Q: What is the target?

A: A protein from Sporolactobacillus inulinus containing a glycosyltransferase subfamily 4-like N-terminal domain, possibly shown here as that domain alone. The binder is a 67-residue minibinder. All structures, and all verdicts on whether binding rises, falls or holds, are computed rather than measured.

Q: Here is the target sequence: MDHLSVKLLVISPFVPYDHVDHAGGQIHNFYLKKFQKSPHFDLRLLTCAFESELNKIDLGSHNIDNELIIKKSGMGRIIRGIYNLNSRFNLFNTYGGELSGFFKSKVLTHLRKLKKEKYNPDVIILVWTQSAFLIEKIQEYYPHAKYILVEHDVTFLGMKRKYNLENNKV

And here is the starting binder: MDIDEFPRSIKRLLKDGDFVFISFNPDGIASFKSKEKNIKDEEFKKYLKLILKLLSGDDFDRVKIKI

Here is the predicted structure of the unmutated complex.
């Protein structure tokens, strides 16, 4: 259009910050902060954090506009434990169940808010599988946007093994 | 990451969707897939190149991309 920056919405199930303790999060944190520094992008982040992470988050000190979904520490720990144990054996139900439903519900709530505010991103980056599974619902809000799916890890192989063990139930 | 290792639901979205897939393997090599062999939208192609550079950081030359 003119010299205006590209509106970039990043949707991620795991909030990035300096010294996050997993490799995918470290990579995510690295490029997110490069997006923020770039004059070509107007960055907004929609992401999720456990309550226990709140004191580690540095989005504000980097002036990153964000929508933050917060999971309570007790429920998040229990849900994380159930997800790790059950998702190895029932991938479809776990992704469609409570863990996926909570993240999906909160993401859609924030998208309704952003639409009400007249926010229209040009490019939407969906980080990790949890975000990628929502693409059809997100496209209902932003059918004009260009979509990029980003994955940092070979977790799909682990999920594939879990899913195969549970195929008899589906 | 090998696309054949994706769950069936993700493979269907990759095949039928109008989007770009980027994967970082543990060794930093990204893979790229789009519905079309070559992206025709010249503005998006420009932004995509910049996005890929920022996603890769200093390792951009190790990314094999067909645009």
């Amino acid at each position: 259009m003119d010299h205006l920056s590209v509106k970039l919405l990043v949707i991620s199930p795991f909030v990035p910050y300096d010294h996050v303790d997993h490799a995918g999060g470290q990579i995510h944190n690295f490029y997110l902060k490069k997006f923020q520094k770039s004059p070509h992008f107007d960055l907004r982040l929609l992401t999720c954090a456990f309550e226990s992470e709140l004191n580690k988050i540095d989005l504000g000190s980097h002036n990153i506009d964000n929508e933050l979904i917060i999971k309570k520490s007790g429920m998040g720990r229990i849900i994380r434990g159930i997800y790790n144990l059950n998702s190895r054996f029932n991938l479809f139900n776990t992704y469609g169940g409570e863990l996926s439903g909570f993240f999906k519900s909160k993401v859609l709530t924030h998208l309704r808010k952003l639409k009400k505010e007249k926010y229209n991103p040009d490019v939407i980056i969906l980080v990790w599988t949890q975000s990628a599974f929502l693409i059809e619902k997100i496209q209902e809000y932003y059918p004009h946007a260009k979509y990029i799916l980003v994955e940092h890890d070979v977790t799909f192989l682990g999920m594939k093994r879990k899913y195969n063990l549970e195929n008899n139930k589906v | 990451m090998d696309i054949d290792e994706f769950p069936r639901s993700i493979k269907r979205l990759l095949k039928d969707g109008d989007f770009v897939f980027i994967s970082f393997n543990p060794d930093g090599i990204a893979s790229f897939k789009s519905k079309e062999k070559n992206i025709k939208d010249e503005e998006f192609k420009k932004y995509l190149k910049l996005i890929l550079k920022l996603l890769s950081g200093d390792d951009f030359d190790r990314v094999k991309i067909k645009i």

Where do they meet?

A: The binder's first strand pairs with the target strand running from K146 to H152. Its first helix lies against target A132 to E136, and its second covers a largely hydrophobic patch including target Y31, F35, F41 and I148. Each variant is compared with the template, meaning the best design so far.

Q: Does the binder substitution I51Y strengthen or weaken the complex?

A: It is predicted to weaken it. I51, in the second helix, nestles against target F35, F41 and I148. With tyrosine, no reliable pose emerges. A large ring with a polar tip probably fits this greasy spot poorly.

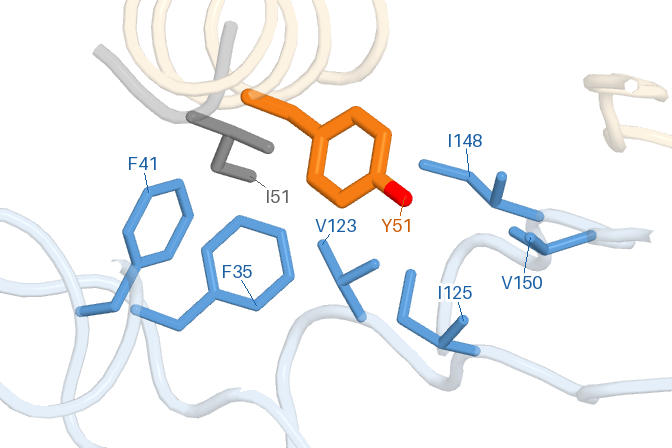
Binder I51Y near target F35, F41 and I148, with the old side chain gray, the new one orange and target residues blue. These views use one predicted model apiece and draw its polar contacts as dashes; only those that persist from model to model count as bonds in the text.

Q: Give a verdict on F44E: tighter, looser or the same?

A: Looser, by prediction. F44, in the same helix, rests on target K146 and I148. Glutamate might seem a partner for the lysine, but the complex cannot be placed with confidence. Replacing a broad nonpolar face with a charge beside I148 is the likely cost.

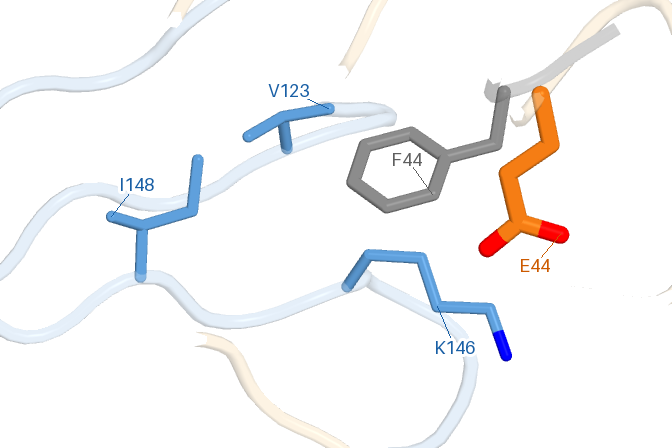
Binder F44E beside target V123, K146 and I148.

Q: Does I51V bind more tightly or more loosely than the template?

A: More loosely in the model, again with an uncertain pose. Valine is hydrophobic but one carbon shorter, and may not reach across target F35, F41 and I148. Together with the tyrosine result, this suggests that position 51 needs a close fit.

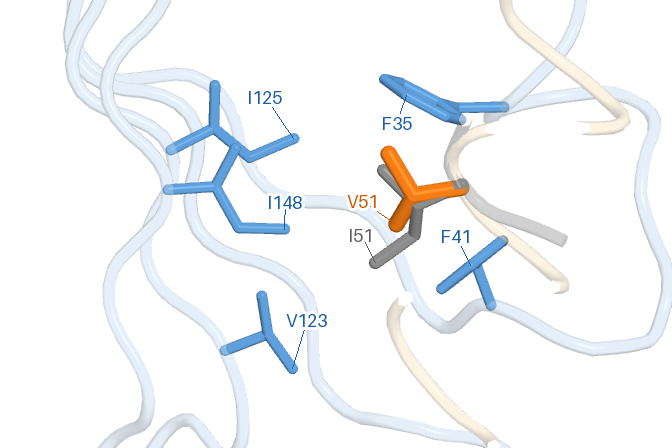
Binder I51V among target F35, F41 and I148.

Q: Is L13I+V20P+F44Y an improvement or a regression?

A: Neither; it is predicted to perform on par. In the first helix, residue 13 trades target I135 and E136 for F133. Proline at strand position 20 has no amide hydrogen and loses the backbone bond to target Y147, keeping that to L149. Y44 stays on K146 and gives up I148, but hydrogen bonds to the Y147 backbone. The binder shifts, and gains and losses may cancel. The template is unchanged.

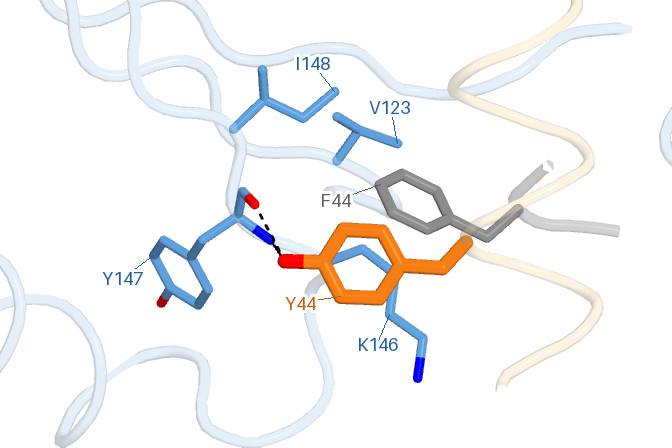
Binder F44Y with target K146, Y147 and I148.

Q: Is G57V an upgrade?

A: No, more of a predicted sidegrade. G57, in a loop after the second helix, only grazes target F30 and K34, and valine finds no lasting contact. Hydrophobic bulk has little to offer without a surface to cover.

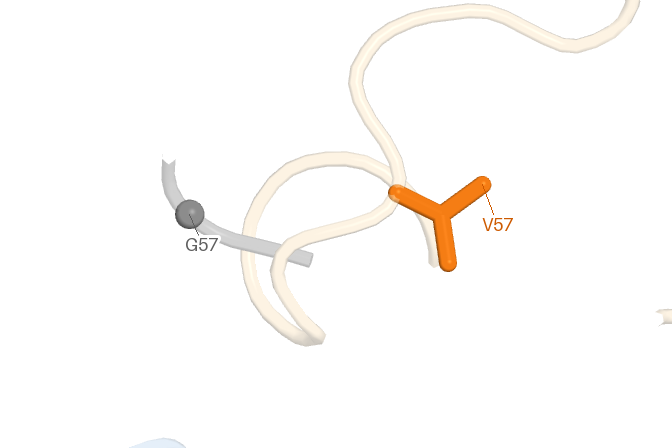
Binder G57V, with the old binder overlaid on the new pose and no target residue close enough to draw.

Q: Does L54Q strengthen or weaken the complex?

A: It does neither in the prediction. L54, late in the second helix, lies on target K34, F35 and F41. Glutamine keeps those contacts and adds hydrogen bonds to S38 and the K34 backbone, while a shift brings binder P26 onto target F156. This edge of the patch apparently tolerates a polar group that finds partners, but L54 stays.

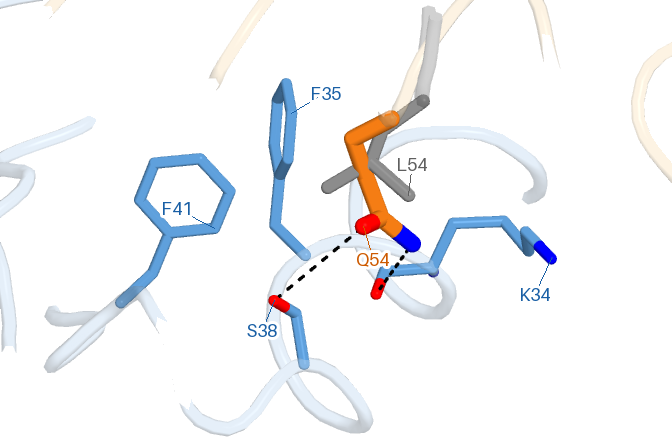
Binder L54Q beside target K34, F35, S38 and F41.

Q: What is the verdict on F6I+F21Y+L54I+L55Y?

A: Tighter, as computed, and this becomes the template. Residue 6 has no persistent target contact before or after. Y21 keeps the strand's contacts with target L149 and E151, and Y55 stays on Y31 and F35. I54 covers the same residues as leucine and adds a backbone hydrogen bond to K34. As the pose shifts, binder S9 reaches target F133 and binder I51 reaches V123. Better overall seating may explain the gain, but no single substitution can be credited.

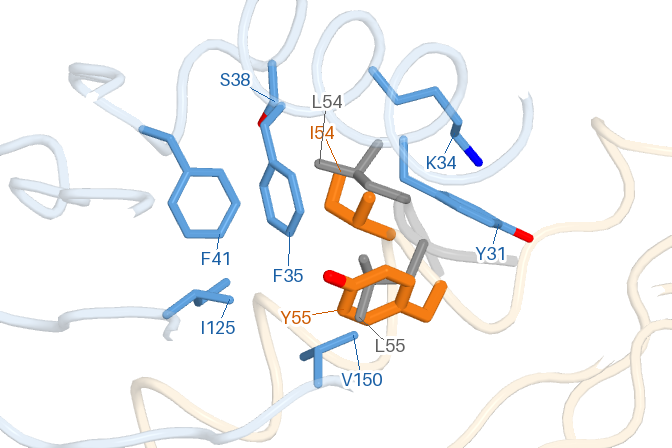
Binder L54I and L55Y against target Y31, K34, F35 and F41.

Q: Does F24V bind more tightly or more loosely than this template?

A: More tightly, the model says, so it is carried forward. F24, in the paired strand, lies on target V150 and H152. Valine keeps H152 and the backbone bond to E151, and exchanges V150 for Y31. Binder P26 also settles onto target I27. A small, beta-branched side chain suits a strand and may let the neighbouring loop come closer.

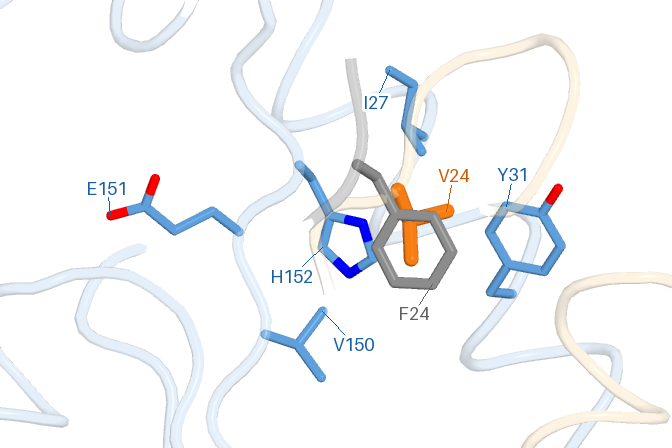
Binder F24V near target I27, Y31, V150 and H152.

Q: Is M1P an improvement or a regression?

A: Neither; predicted binding is on par. In this template the binder's first residue has no stable hold on the target, and proline gains none. The pose moves and binder L13 loses target I135, with no evident net cost. M1 remains.

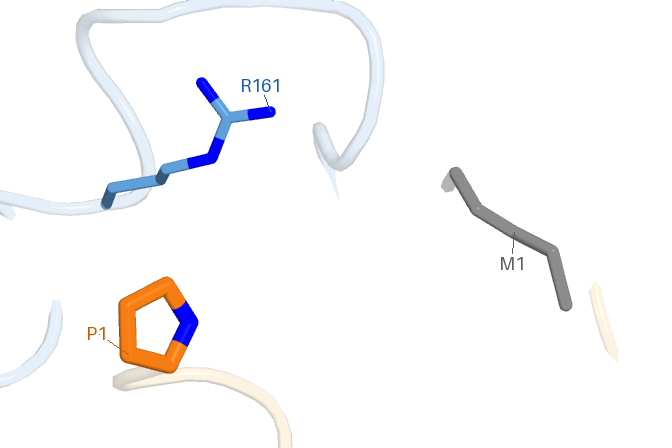
Binder M1P near target R161, with the old binder overlaid on the new pose.

Q: Is E5Q an upgrade?

A: No, a sidegrade by prediction, and it is not adopted. Neither residue at this first-helix position engages the target consistently, so the charge seems unimportant. Binder I10 loses its contact with target L149 without changing the verdict.

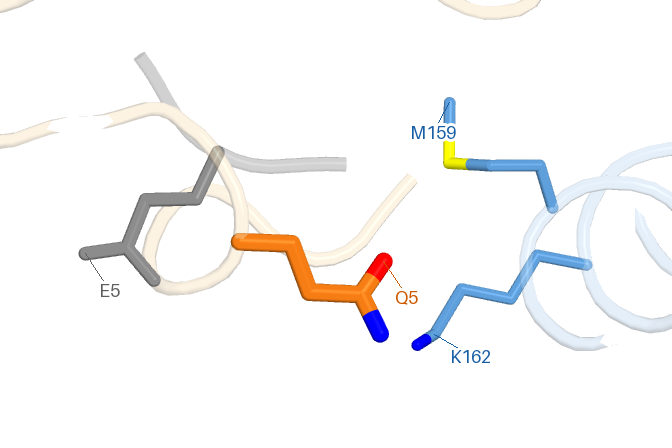
Binder E5Q near target M159 and K162, with the old binder overlaid on the new pose.

Q: Does L48V strengthen or weaken the complex?

A: It weakens the modelled complex. L48, in the second helix, reaches target I148, which the shorter valine only brushes. The binder shifts: F19 and V20 meet I148 and V24 meets I27, but binder I10, P26 and I51 lose target L149, I27 and V123, respectively. Leucine's reach probably helps keep the helix seated.

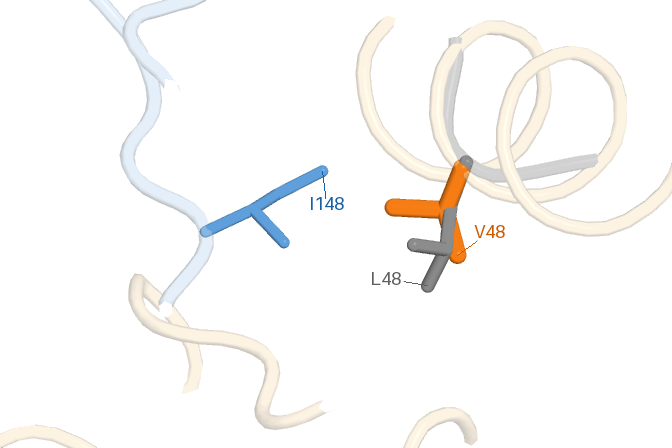
Binder L48V beside target I148.

Q: P7V+Y21R+Y47F+I54V: tighter, looser or the same?

A: Looser, according to the prediction. Residue 7, in the first helix, loses a faint contact with target T129. Y21 lies on L149 and E151, and in this template also hydrogen bonds to E151; arginine forms a salt bridge there but loses the packing. In the second helix, F47 keeps target V6, D122 and V123 but loses K146, and V54 loses F41. Lost packing may outweigh the new charge pair, though the individual effects cannot be separated.

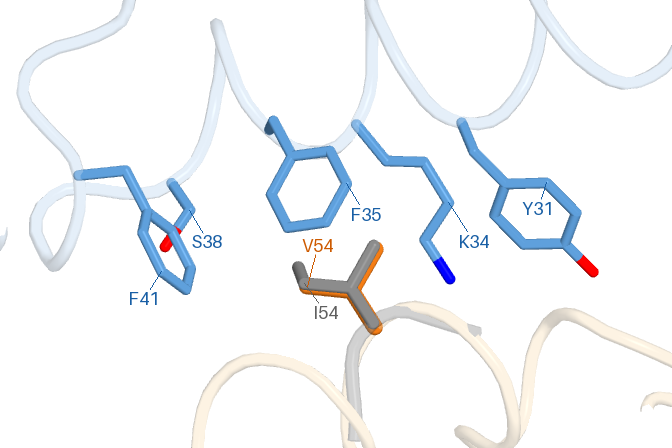
Binder I54V near target K34, F35 and F41.

Q: Does M1P+P7M+V24T bind more tightly or more loosely than the template?

A: Far more tightly, as predicted, and it becomes the template. P1 skims target E151, and M7 makes no regular contact. Threonine keeps valine's branched shape, its contact with Y31 and its backbone bond to E151. It also hydrogen bonds to H152 and extends the backbone pairing to D153. The pose shifts, bringing binder L13 onto target F133, L14 onto I135 and D16 into a backbone hydrogen bond with Q139. T24 is a plausible contributor, and M1P alone was neutral, but nothing separates V24T from P7M.

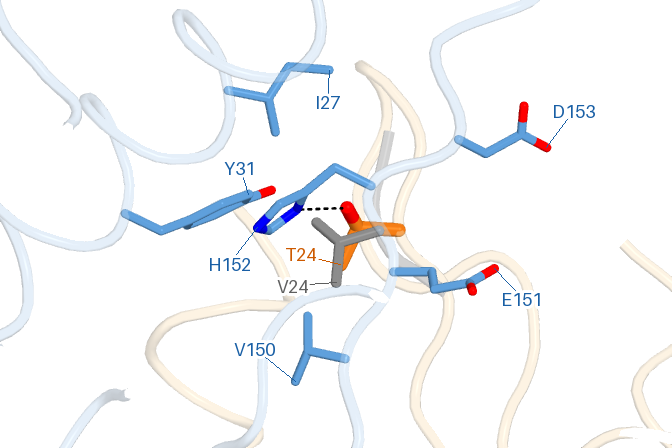
Binder V24T with target Y31, E151, H152 and D153.

Q: Is I6T+L13M+Y21K an improvement or a regression?

A: A predicted regression. T6 exchanges glancing contacts with target T129 and E151 for packing on F133, while M13 keeps I135 but loses F133. K21 stays on L149 and E151, replacing tyrosine's hydrogen bond with a salt bridge. The binder's D16 bond to Q139 and T24 contact with Y31 also disappear. Again a positive charge opposite E151 comes with no net gain, though the other substitutions may be responsible.

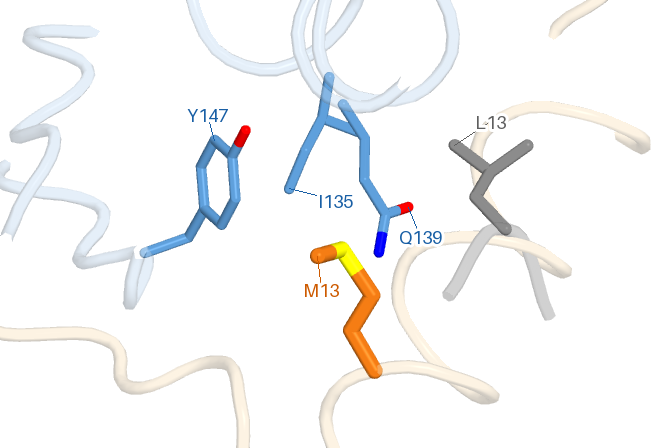
Binder L13M near target I135, Q139 and Y147, with the old binder overlaid on the new pose.

Q: Is S23L+F44H+L50H an upgrade?

A: No, a large predicted downgrade, with no dependable pose. In the template, strand residue S23 lightly touches target E151 and D153, F44 covers K146 and I148, and L50 rests on H40 and F41. The variant puts a greasy side chain near acidic ones and polar histidines on the second helix's hydrophobic face. Any of these could do harm.

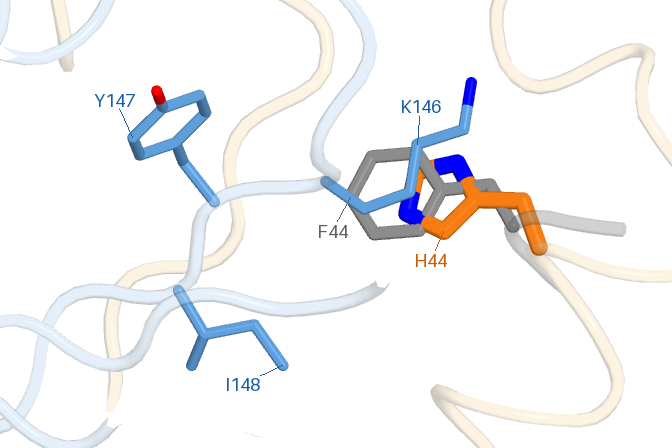
Binder F44H beside target K146, Y147 and I148.

Q: Does I51W strengthen or weaken the complex?

A: It is predicted to weaken it greatly. I51 now contacts target F35, F41, V123 and I148, and tryptophan leaves no convincing pose. It is probably too bulky, which fits the tyrosine and valine results: both larger and smaller residues fare worse here.

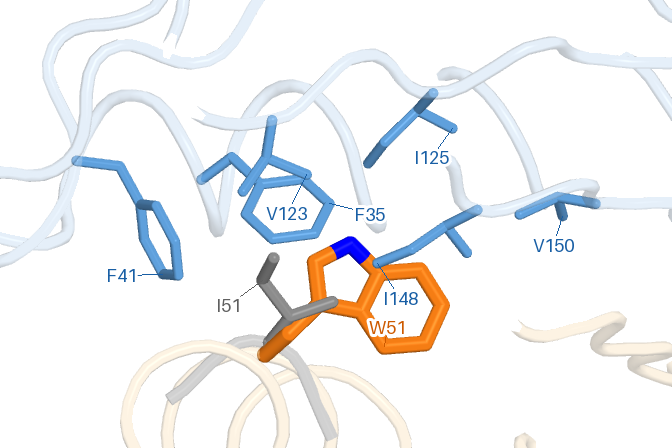
Binder I51W among target F35, F41, V123 and I148.

Q: What is the verdict on Y47F+Y55H+G57A?

A: Much looser in the prediction, and the pose is unresolved. In the template, Y47 spans target V6, D122, V123 and K146. Y55 covers Y31, F35 and V150, with a backbone hydrogen bond to Y31, while G57 just grazes K34. Losing the hydroxyl at 47 or the larger, less polar ring at 55 may matter. Position 57 tolerated valine on an earlier template, but the blame cannot be assigned.

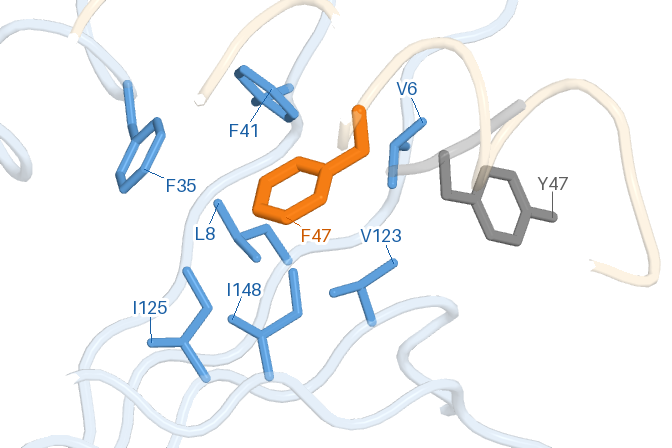
Binder Y47F near target V6, F41 and V123.

Q: Which design is best overall?

A: The one carrying M1P+F6I+P7M+F21Y+V24T+L54I+L55Y. It has a confidently modelled interface and is predicted to bind far better than the start.

Its sequence is: PDIDEIMRSIKRLLKDGDFVYISTNPDGIASFKSKEKNIKDEEFKKYLKLILKIYSGDDFDRVKIKI

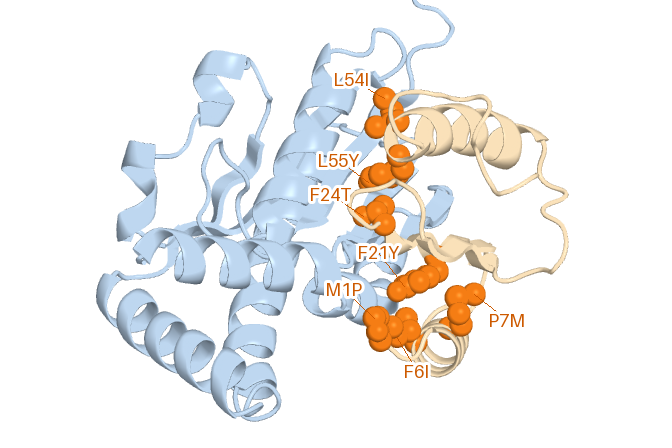
The final complex, with the target pale blue, the binder pale orange and side chains that differ from the start as orange spheres.

Q: What does this target want from a binder?

A: The predictions favor a strand that pairs through binder residues 20, 22 and 24 with the target backbone from Y147 to D153. Position 24 prefers a small branched residue to phenylalanine, and the best design has threonine there, bonding to H152, along with tyrosine at 21 over L149 and E151.

On the second helix they favor closely fitted hydrophobic side chains: isoleucine at 51 most clearly, leucine at 48, and phenylalanine or perhaps tyrosine at 44. Binder Y47, L50, I54 and Y55 complete that face, although 54 can tolerate glutamine. Binder I10, L13 and L14 supply nonpolar cover around target F133 and I135, and binder D41 pairs with target K146.

The predictions argue against the tested size changes at 51, shortening 48 and placing an acid at 44. Less certainly, since these came in combinations, they disfavor histidines on the second helix's contact face and a positive charge in place of Y21. Single substitutions at 1, 5 and 57 make little predicted difference.